Side-chain swaps in a minibinder against nucleoid-associated protein MOZ60_01660

The starting design is an 86-residue helical minibinder that lays its third helix against the target, nucleoid-associated protein MOZ60_01660 from Erysipelotrichaceae. Every structure and binding outcome here is predicted, and none has been measured.

Target sequence: MDFNSILQQAQMMKDNLGKLSEELDERTYTGNNGGKDGVTVVINGRYEVQSVTIGEDLCDKDNREMLQDMILLAFNQASDKAREDREKSLDEATGGLNIPGM

Starting binder sequence: SDDDDDDDEKKLKKMIKRAKRLIKRAMRTNSDDFEEIEEQLEELAEFAKKNPKVQAKGKKALIILVAALLEYEDKLKKKKKKKKKQ

Folding the sequences together gives this model.
């Protein structure tokens, strides 16, 4: 077993996983509750909200609690997608070894 | 024999698991002492070298574990750089 070859391959792996992580950070994920007249939340892989779209008819004080619930559900859906995509992408890249800190 | 092969694979898995645990502990404590990790990686490399049926799995695991350690070293370097600016 050649340690120089292992170190070179480890550096390549580190660089590739770093690039994948940066790409994942910039991917966007959309969550929706209530269809086109409801709430749509878009986040990136850093969980930073990019946009929130709220149907016009929801913008009424009588809908406050329903709107709060719809925003939570839309965000949680987007967040779940982001987490699942990151887990799958990194698992495929590492062959399932579950590397600490990556 | 087949029993020997199963034991080799189980031992390799234990060595990988221990290496992962040591790296995780170092990250949690911000340790810059890599002696125990390096010893475990050397043991893993020797085991894979001596046991051809797990050599490919051992090499792959070693590459990934060393990659994790290199990433952690970079993070420590960045932390030390930030402290110097204070």
């Amino acid at each position: 077993m050649d340690f120089n070859s292992i170190l070179q391959q480890a550096q390549m792996m580190k660089d590739n996983l770093g690039k994948l992580s940066e790409e994942l950070d910039e991917r966007t994920y959309t969550g929706n509750n209530g269809g086109k007249d409801g709430v749509t939340v878009v986040i990136n892989g850093r969980y930073e909200v990019q946009s929130v779209t709220i149907g016009e008819d929801l913008c009424d004080k009588d809908n406050r609690e329903m709107l709060q619930d719809m925003i939570l559900l839309a965000f949680n859906q987007a967040s779940d997608k982001a987490r699942e995509d990151r887990e799958k992408s990194l698992d495929e890249a590492t062959g399932g070894l579950n590397i600490p800190g990556m | 024999s087949d029993d020997d092969d199963d034991d080799d694979e189980k031992k390799l898995k234990k060595m990988i698991k221990r290496a992962k645990r040591l790296i995780k502990r170092a990250m949690r404590t911000n340790s810059d002492d890599f002696e125990e990790i390096e010893e475990q990686l050397e043991e893993l490399a020797e085991f894979a070298k001596k046991n051809p049926k797990v050599q490919a799995k051992g090499k792959k695991a070693l590459i990934i574990l060393v990659a994790a350690l290199l990433e952690y070293e970079d993070k420590l370097k960045k932390k030390k750089k930030k402290k110097k600016k204070q």

The binder meets both ends of the target chain. Its L62, I63, V66, A67 and L70 line the target's N-terminal helix between I6 and K14, while binder A45 touches target F3 and binder D74 forms a salt bridge with target K14. Binder K20, K24, M27, I64 and A68 hold the largely nonpolar C-terminal tail, from T94 to M102, and binder E71 touches both regions. Each variant is compared with the parent sequence, meaning the best design up to that point, and every swap is in the binder.

Adding A45Y and E71L to the starting design should make binding tighter. On helix 2, the alanine reaches only target F3, whereas the tyrosine covers M1, F3 and I6 and hydrogen-bonds to the M1 backbone. On helix 3, the leucine keeps the glutamate's contacts with target K14 and M102 and adds L17. Both swaps plausibly bury more nonpolar surface, though their shares cannot be separated. Both enter the parent sequence.

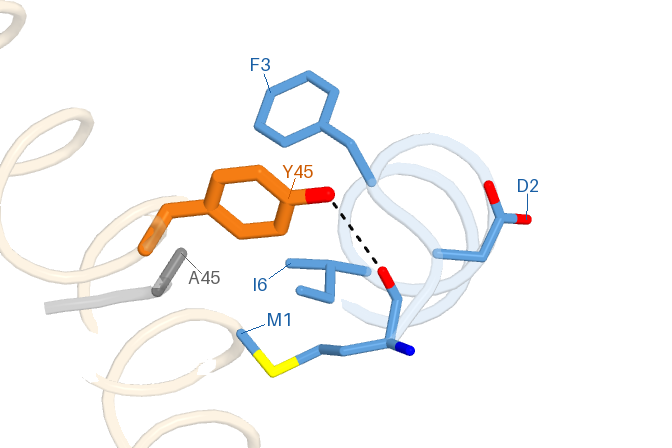
A45Y beside target M1, D2, F3 and I6, with the old side chain gray, the new one orange and target residues blue, as in all close-ups. Each close-up shows one of several predicted models, with close polar atoms joined by dashes; the text follows the consensus of the predictions, so the two can differ.

With K60R and D74N, the binder is predicted to bind the target about as well as before. Lysine and arginine at position 60 both only skim the target near G95. The neutral asparagine gives up the salt bridge to target K14, which suggests that the bridge is dispensable in this setting. Neither swap is kept.

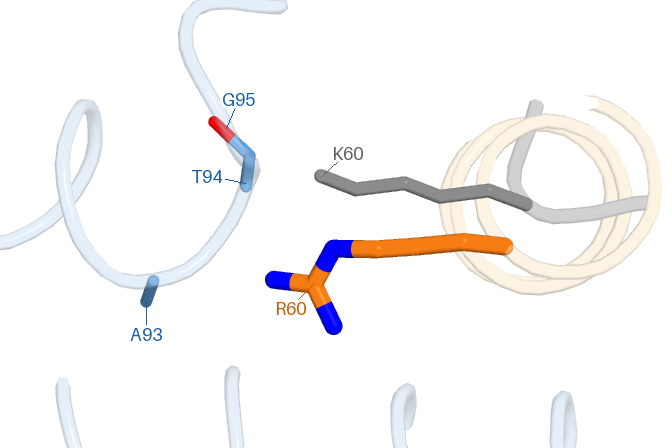
K60R near target A93, T94 and G95.

As a variant of the parent sequence, the combination of K20I, Q55V and K60Y is a far weaker predicted binder. In the parent, binder K20 rests against target L97, Q55 against M1, and K60 lightly against T94 and G95. The variant cannot be placed reliably on the target, so there are no new contacts to explain the drop or single out a swap. All are discarded.

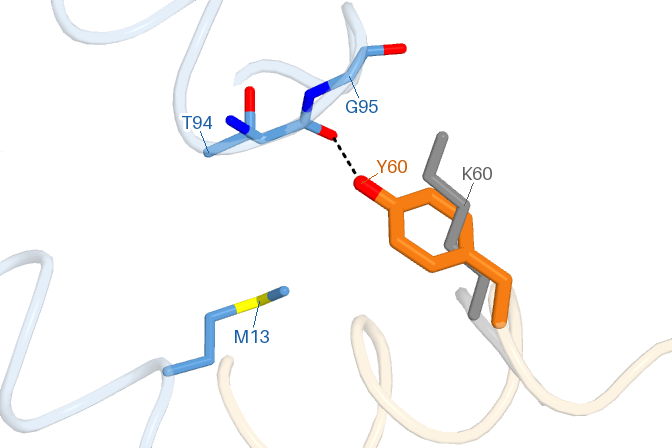
K60Y with target M13, T94 and G95.

It would seem that L62F and L70I, both on helix 3, leave predicted affinity much lower. The phenylalanine still meets target I6, but the isoleucine keeps only K14, where leucine also reached A10. Binder A48 loses target M1, and binder A67 loses A10. A bulkier ring and a side chain branched near the backbone may unseat the helix, although either could be mainly responsible. Both leucines stay.

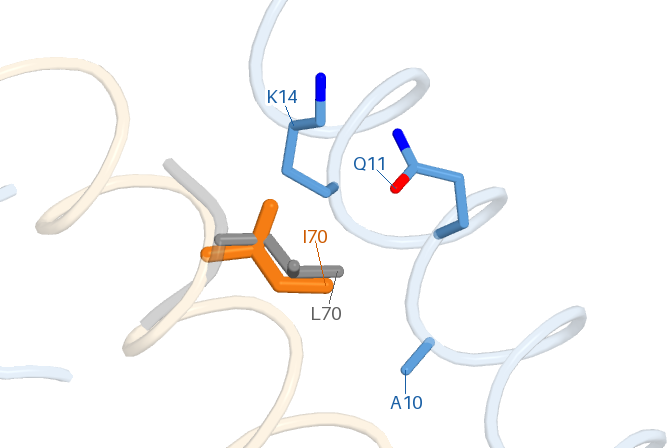
L70I beside target A10, Q11 and K14.

A68G, on helix 3, registers as no real change from the parent sequence in predicted binding. The alanine only grazes target I99, and the glycine is similarly loose against L97 and I99. The methyl group apparently contributes little here, and the swap is not kept.

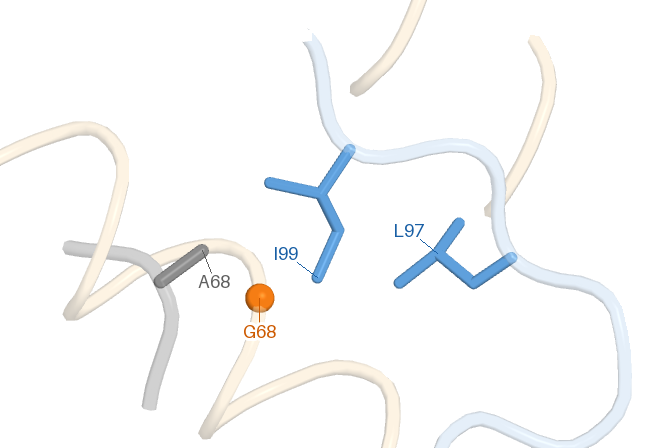
A68G near target L97 and I99.

What M27F and A67V do to modelled binding is leave it about as it is. On helix 1, position 27 trades target P100 for G101. The valine keeps alanine's contacts with target A10, M13 and K14 and adds I99. Binder A68 picks up target P100, while binder K20 and K59 lose L97 and I6 respectively. Gains and losses may cancel, and the parent stands.

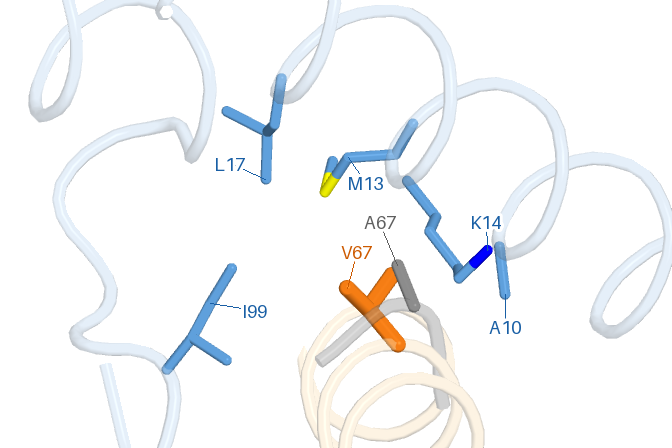
A67V among target A10, M13, K14, L17 and I99.

Adding A67S should make binding essentially no different. Serine sits against the same target residues as alanine, A10, M13 and K14. Its hydroxyl seems small enough to fit but finds no hydrogen-bond partner on the target. The swap is dropped.

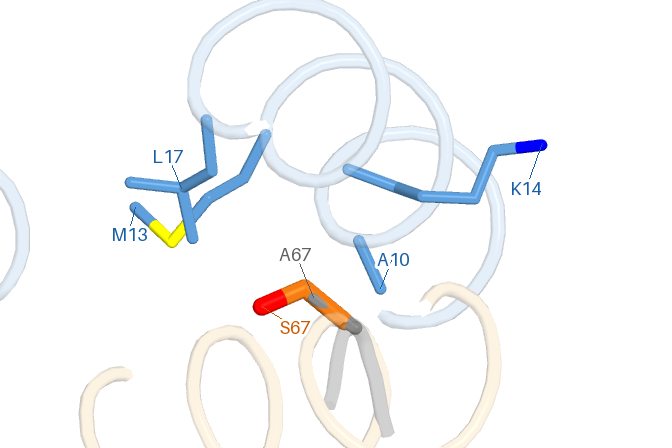
A67S facing target A10, M13, K14 and L17.

With I23D, L62V and L70S, the binder is expected to bind the target worse. Positions 23 and 62, which lay firmly against target P100 and I6 respectively, now only brush them. The serine hydrogen-bonds to target K14 but lacks leucine's contact with A10, and binder A48 and Q55 both lose M1. The new polar bond probably cannot repay so much lost nonpolar contact. None of these swaps is kept.

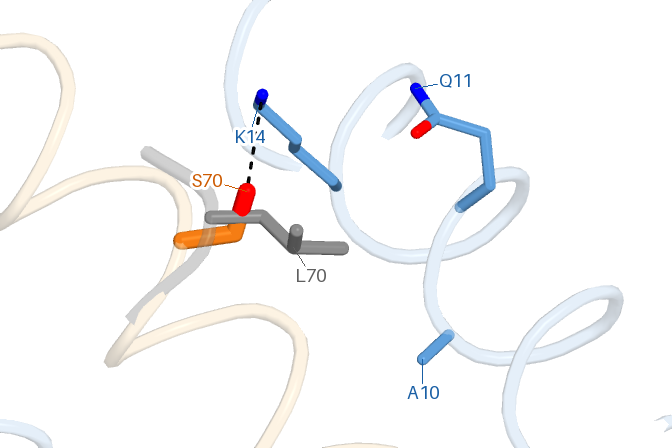
L70S beside target A10, Q11 and K14.

As a variant of the parent sequence, V66A is a roughly equal predicted binder. Shortening this helix 3 side chain reduces a firm contact with target A10 to a light one, so that contact appears to carry little weight alone. Valine stays.

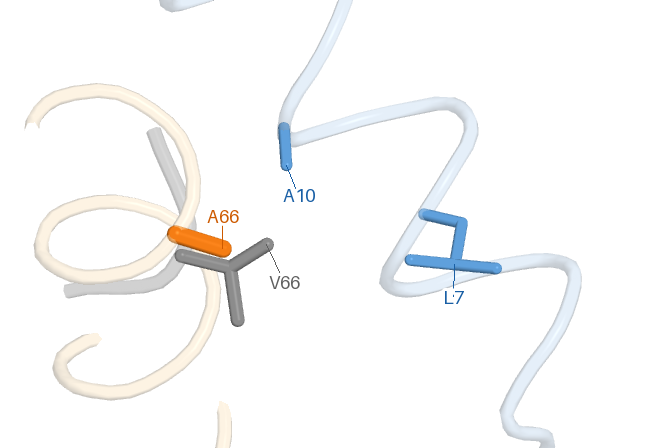
V66A near target L7 and A10.

It would seem that A67G leaves predicted affinity higher. Position 67 itself now makes only faint contact with target A10, M13 and K14, but its neighbors gain: binder L65 reaches target L97, A68 reaches M102, and L71 reaches G18. Binder M27 loses target P100. Removing the methyl group may let the surrounding surfaces settle together, enough to outweigh glycine's usual cost in a helix. A67G joins the parent sequence.

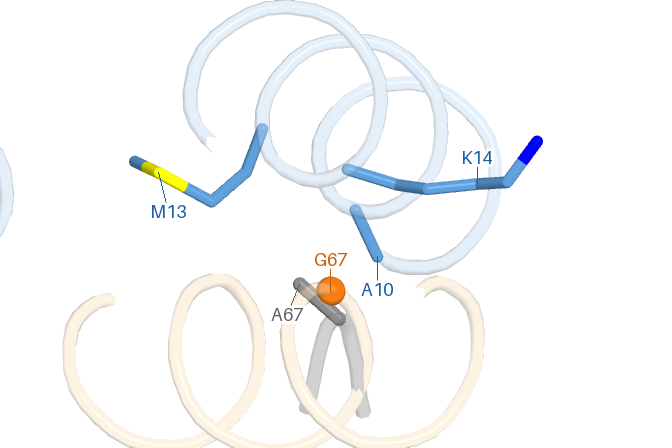
A67G opposite target A10, M13 and K14.

The pair I16A and A68I registers as a predicted regression from the parent sequence. On helix 1, position 16 loses its slight touch on target L97. Isoleucine at 68 meets target T94, L97 and I99 in place of M102, and binder M27 loses G101. The tail may be displaced, or trimming I16 may weaken the binder's own packing. Both swaps are discarded.

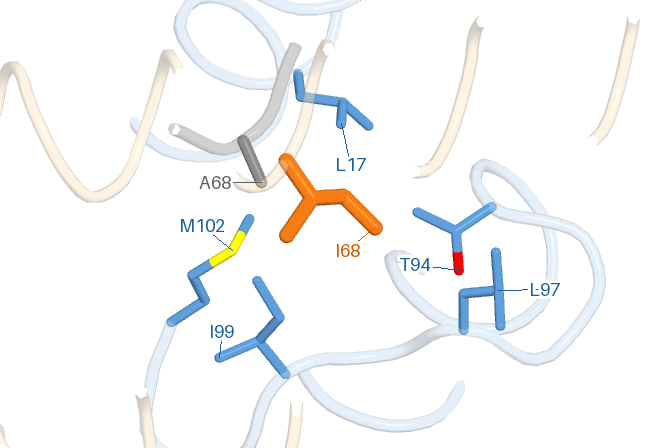
A68I among target L17, T94, L97, I99 and M102.

What A48W and I64N do to modelled binding is weaken it sharply. The tryptophan, on helix 2, meets target D2 and I6 instead of M1, and binder Y45 loses its hydrogen bond to M1. The asparagine leaves target T94 and L97 for M13. Binder K20 and K24 find new backbone hydrogen bonds in the tail, but the hold on target P100 and G101 goes. Crowding at M1 and a polar group in a nonpolar site are both plausible causes. The parent is unchanged.

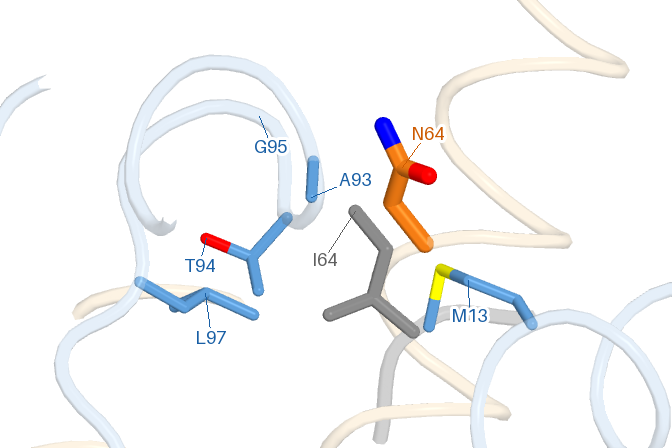
I64N with target M13, A93, T94, G95 and L97.

Adding D6K should make no appreciable difference to binding. Neither residue at this position, near the start of helix 1, makes lasting contact with the target, which probably explains why reversing the charge matters so little. It is not kept.

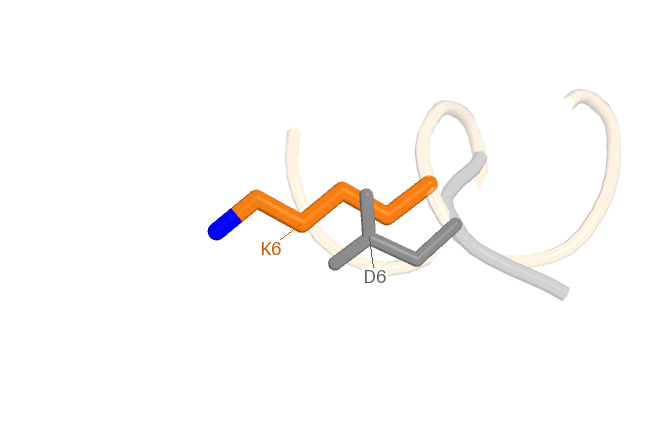
D6K, with no target residue close enough to be drawn.

With A48Y and L65Y, the binder is predicted to bind the target far worse. Position 48 again abandons target M1, this time for I6. Position 65 exchanges its nonpolar contact with target L97 for a hydrogen bond to the N98 backbone. Despite some new contacts nearby, binder K20, I63 and A68 lose target L97, I6 and M102 respectively. The rings may be too large for these sites, and neither is kept.

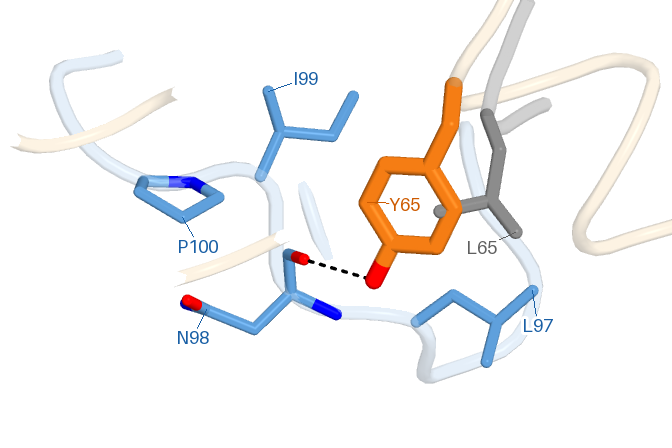
L65Y beside target L97, N98, I99 and P100.

As a variant of the parent sequence, the combination of K24L, A48I and G67M is a weaker predicted binder. Positions 24 and 48 keep target P100 and M1 respectively, and the methionine presses against A10, M13, K14 and L17. Contacts shift elsewhere, with binder Q55 losing target M1 and I64 losing T94, though Y45 gains a hydrogen bond to the F3 backbone. Refilling the space at 67 may wedge the helices apart, but the other swaps could share the blame. All are dropped.

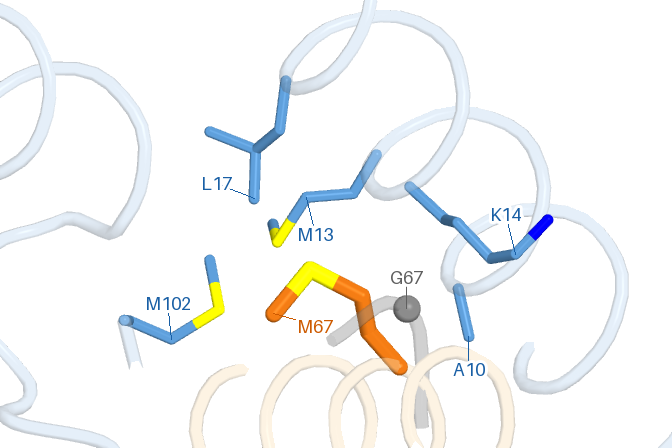
G67M among target A10, M13, K14, L17 and M102.

It would seem that A68L leaves predicted affinity about where it was. Leucine keeps target M102 and adds L17 and I99. Binder K20 and K24 gain target I99, but K24 loses P100 and binder L65 loses L97. The tail appears to accommodate the larger side chain without net benefit, so alanine stays.

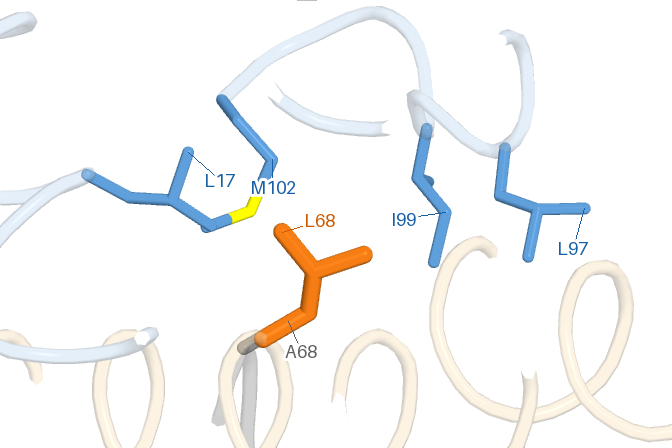
A68L among target L17, L97, I99 and M102.

The combination of E42M, I64V and D74E registers as a predicted improvement on the parent sequence. On helix 2, the glutamate had no stable target contact, whereas methionine reaches F3. The valine keeps isoleucine's contacts with target T94 and L97, although binder K20 and L65 lose L97. In the current parent, D74 touches target K14 without a salt bridge, and the longer glutamate forms one. Covering F3 and restoring the charge pair are plausible gains, but no swap is tested alone. All are carried forward.

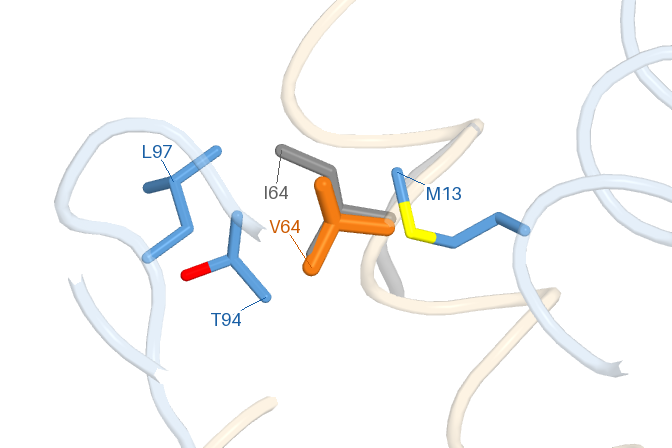
I64V beside target M13, T94 and L97.

This variant is the best overall, carrying E42M, A45Y, I64V, A67G, E71L and D74E. It is predicted to bind far better than the starting design, and its modelled interface is confident.

Final binder sequence: SDDDDDDDEKKLKKMIKRAKRLIKRAMRTNSDDFEEIEEQLMELYEFAKKNPKVQAKGKKALIVLVGALLLYEEKLKKKKKKKKKQ

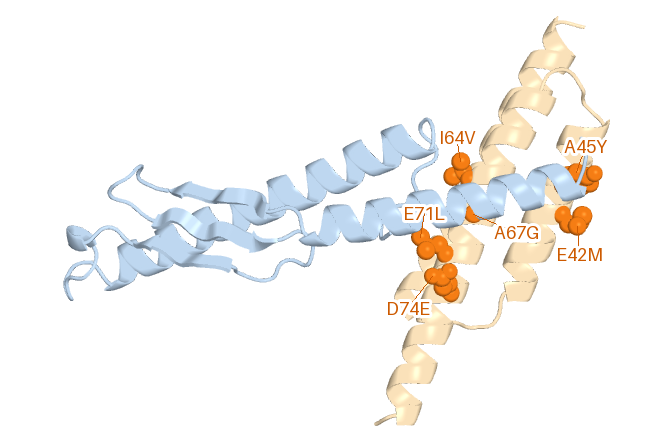
The final complex, with the target pale blue, the binder pale orange and side chains that differ from the start as orange spheres.

The predictions favor a binder that covers the target's N-terminal helix with well-fitted nonpolar side chains. Binder M42 and Y45 cover target F3, with the tyrosine also meeting I6 and hydrogen-bonding to the M1 backbone, while A48 and Q55 flank M1. Along helix 3, the favored set is leucine at 62 against target I6, isoleucine at 63 against Q9 and M13, and leucines at 70 and 71 around K14. Glycine is preferred at 67, the only gain traced to a single swap. Glutamate at 74 suits target K14, though an earlier loss of that salt bridge is tolerated.

The target's tail is held by a modest nonpolar side chain at binder 64, against T94 and L97, along with K20, I23, M27 and A68. Position 68 accepts glycine or leucine and position 66 accepts alanine, with no predicted gain. The models disfavor variants that enlarge A48, replace L62 and L70, put a long side chain at 67, isoleucine at 68 or tyrosine at 65, make 23 or 64 polar, or make 20, 55 and 60 hydrophobic together. Each of these warnings comes from combined swaps, so none is established for one position alone.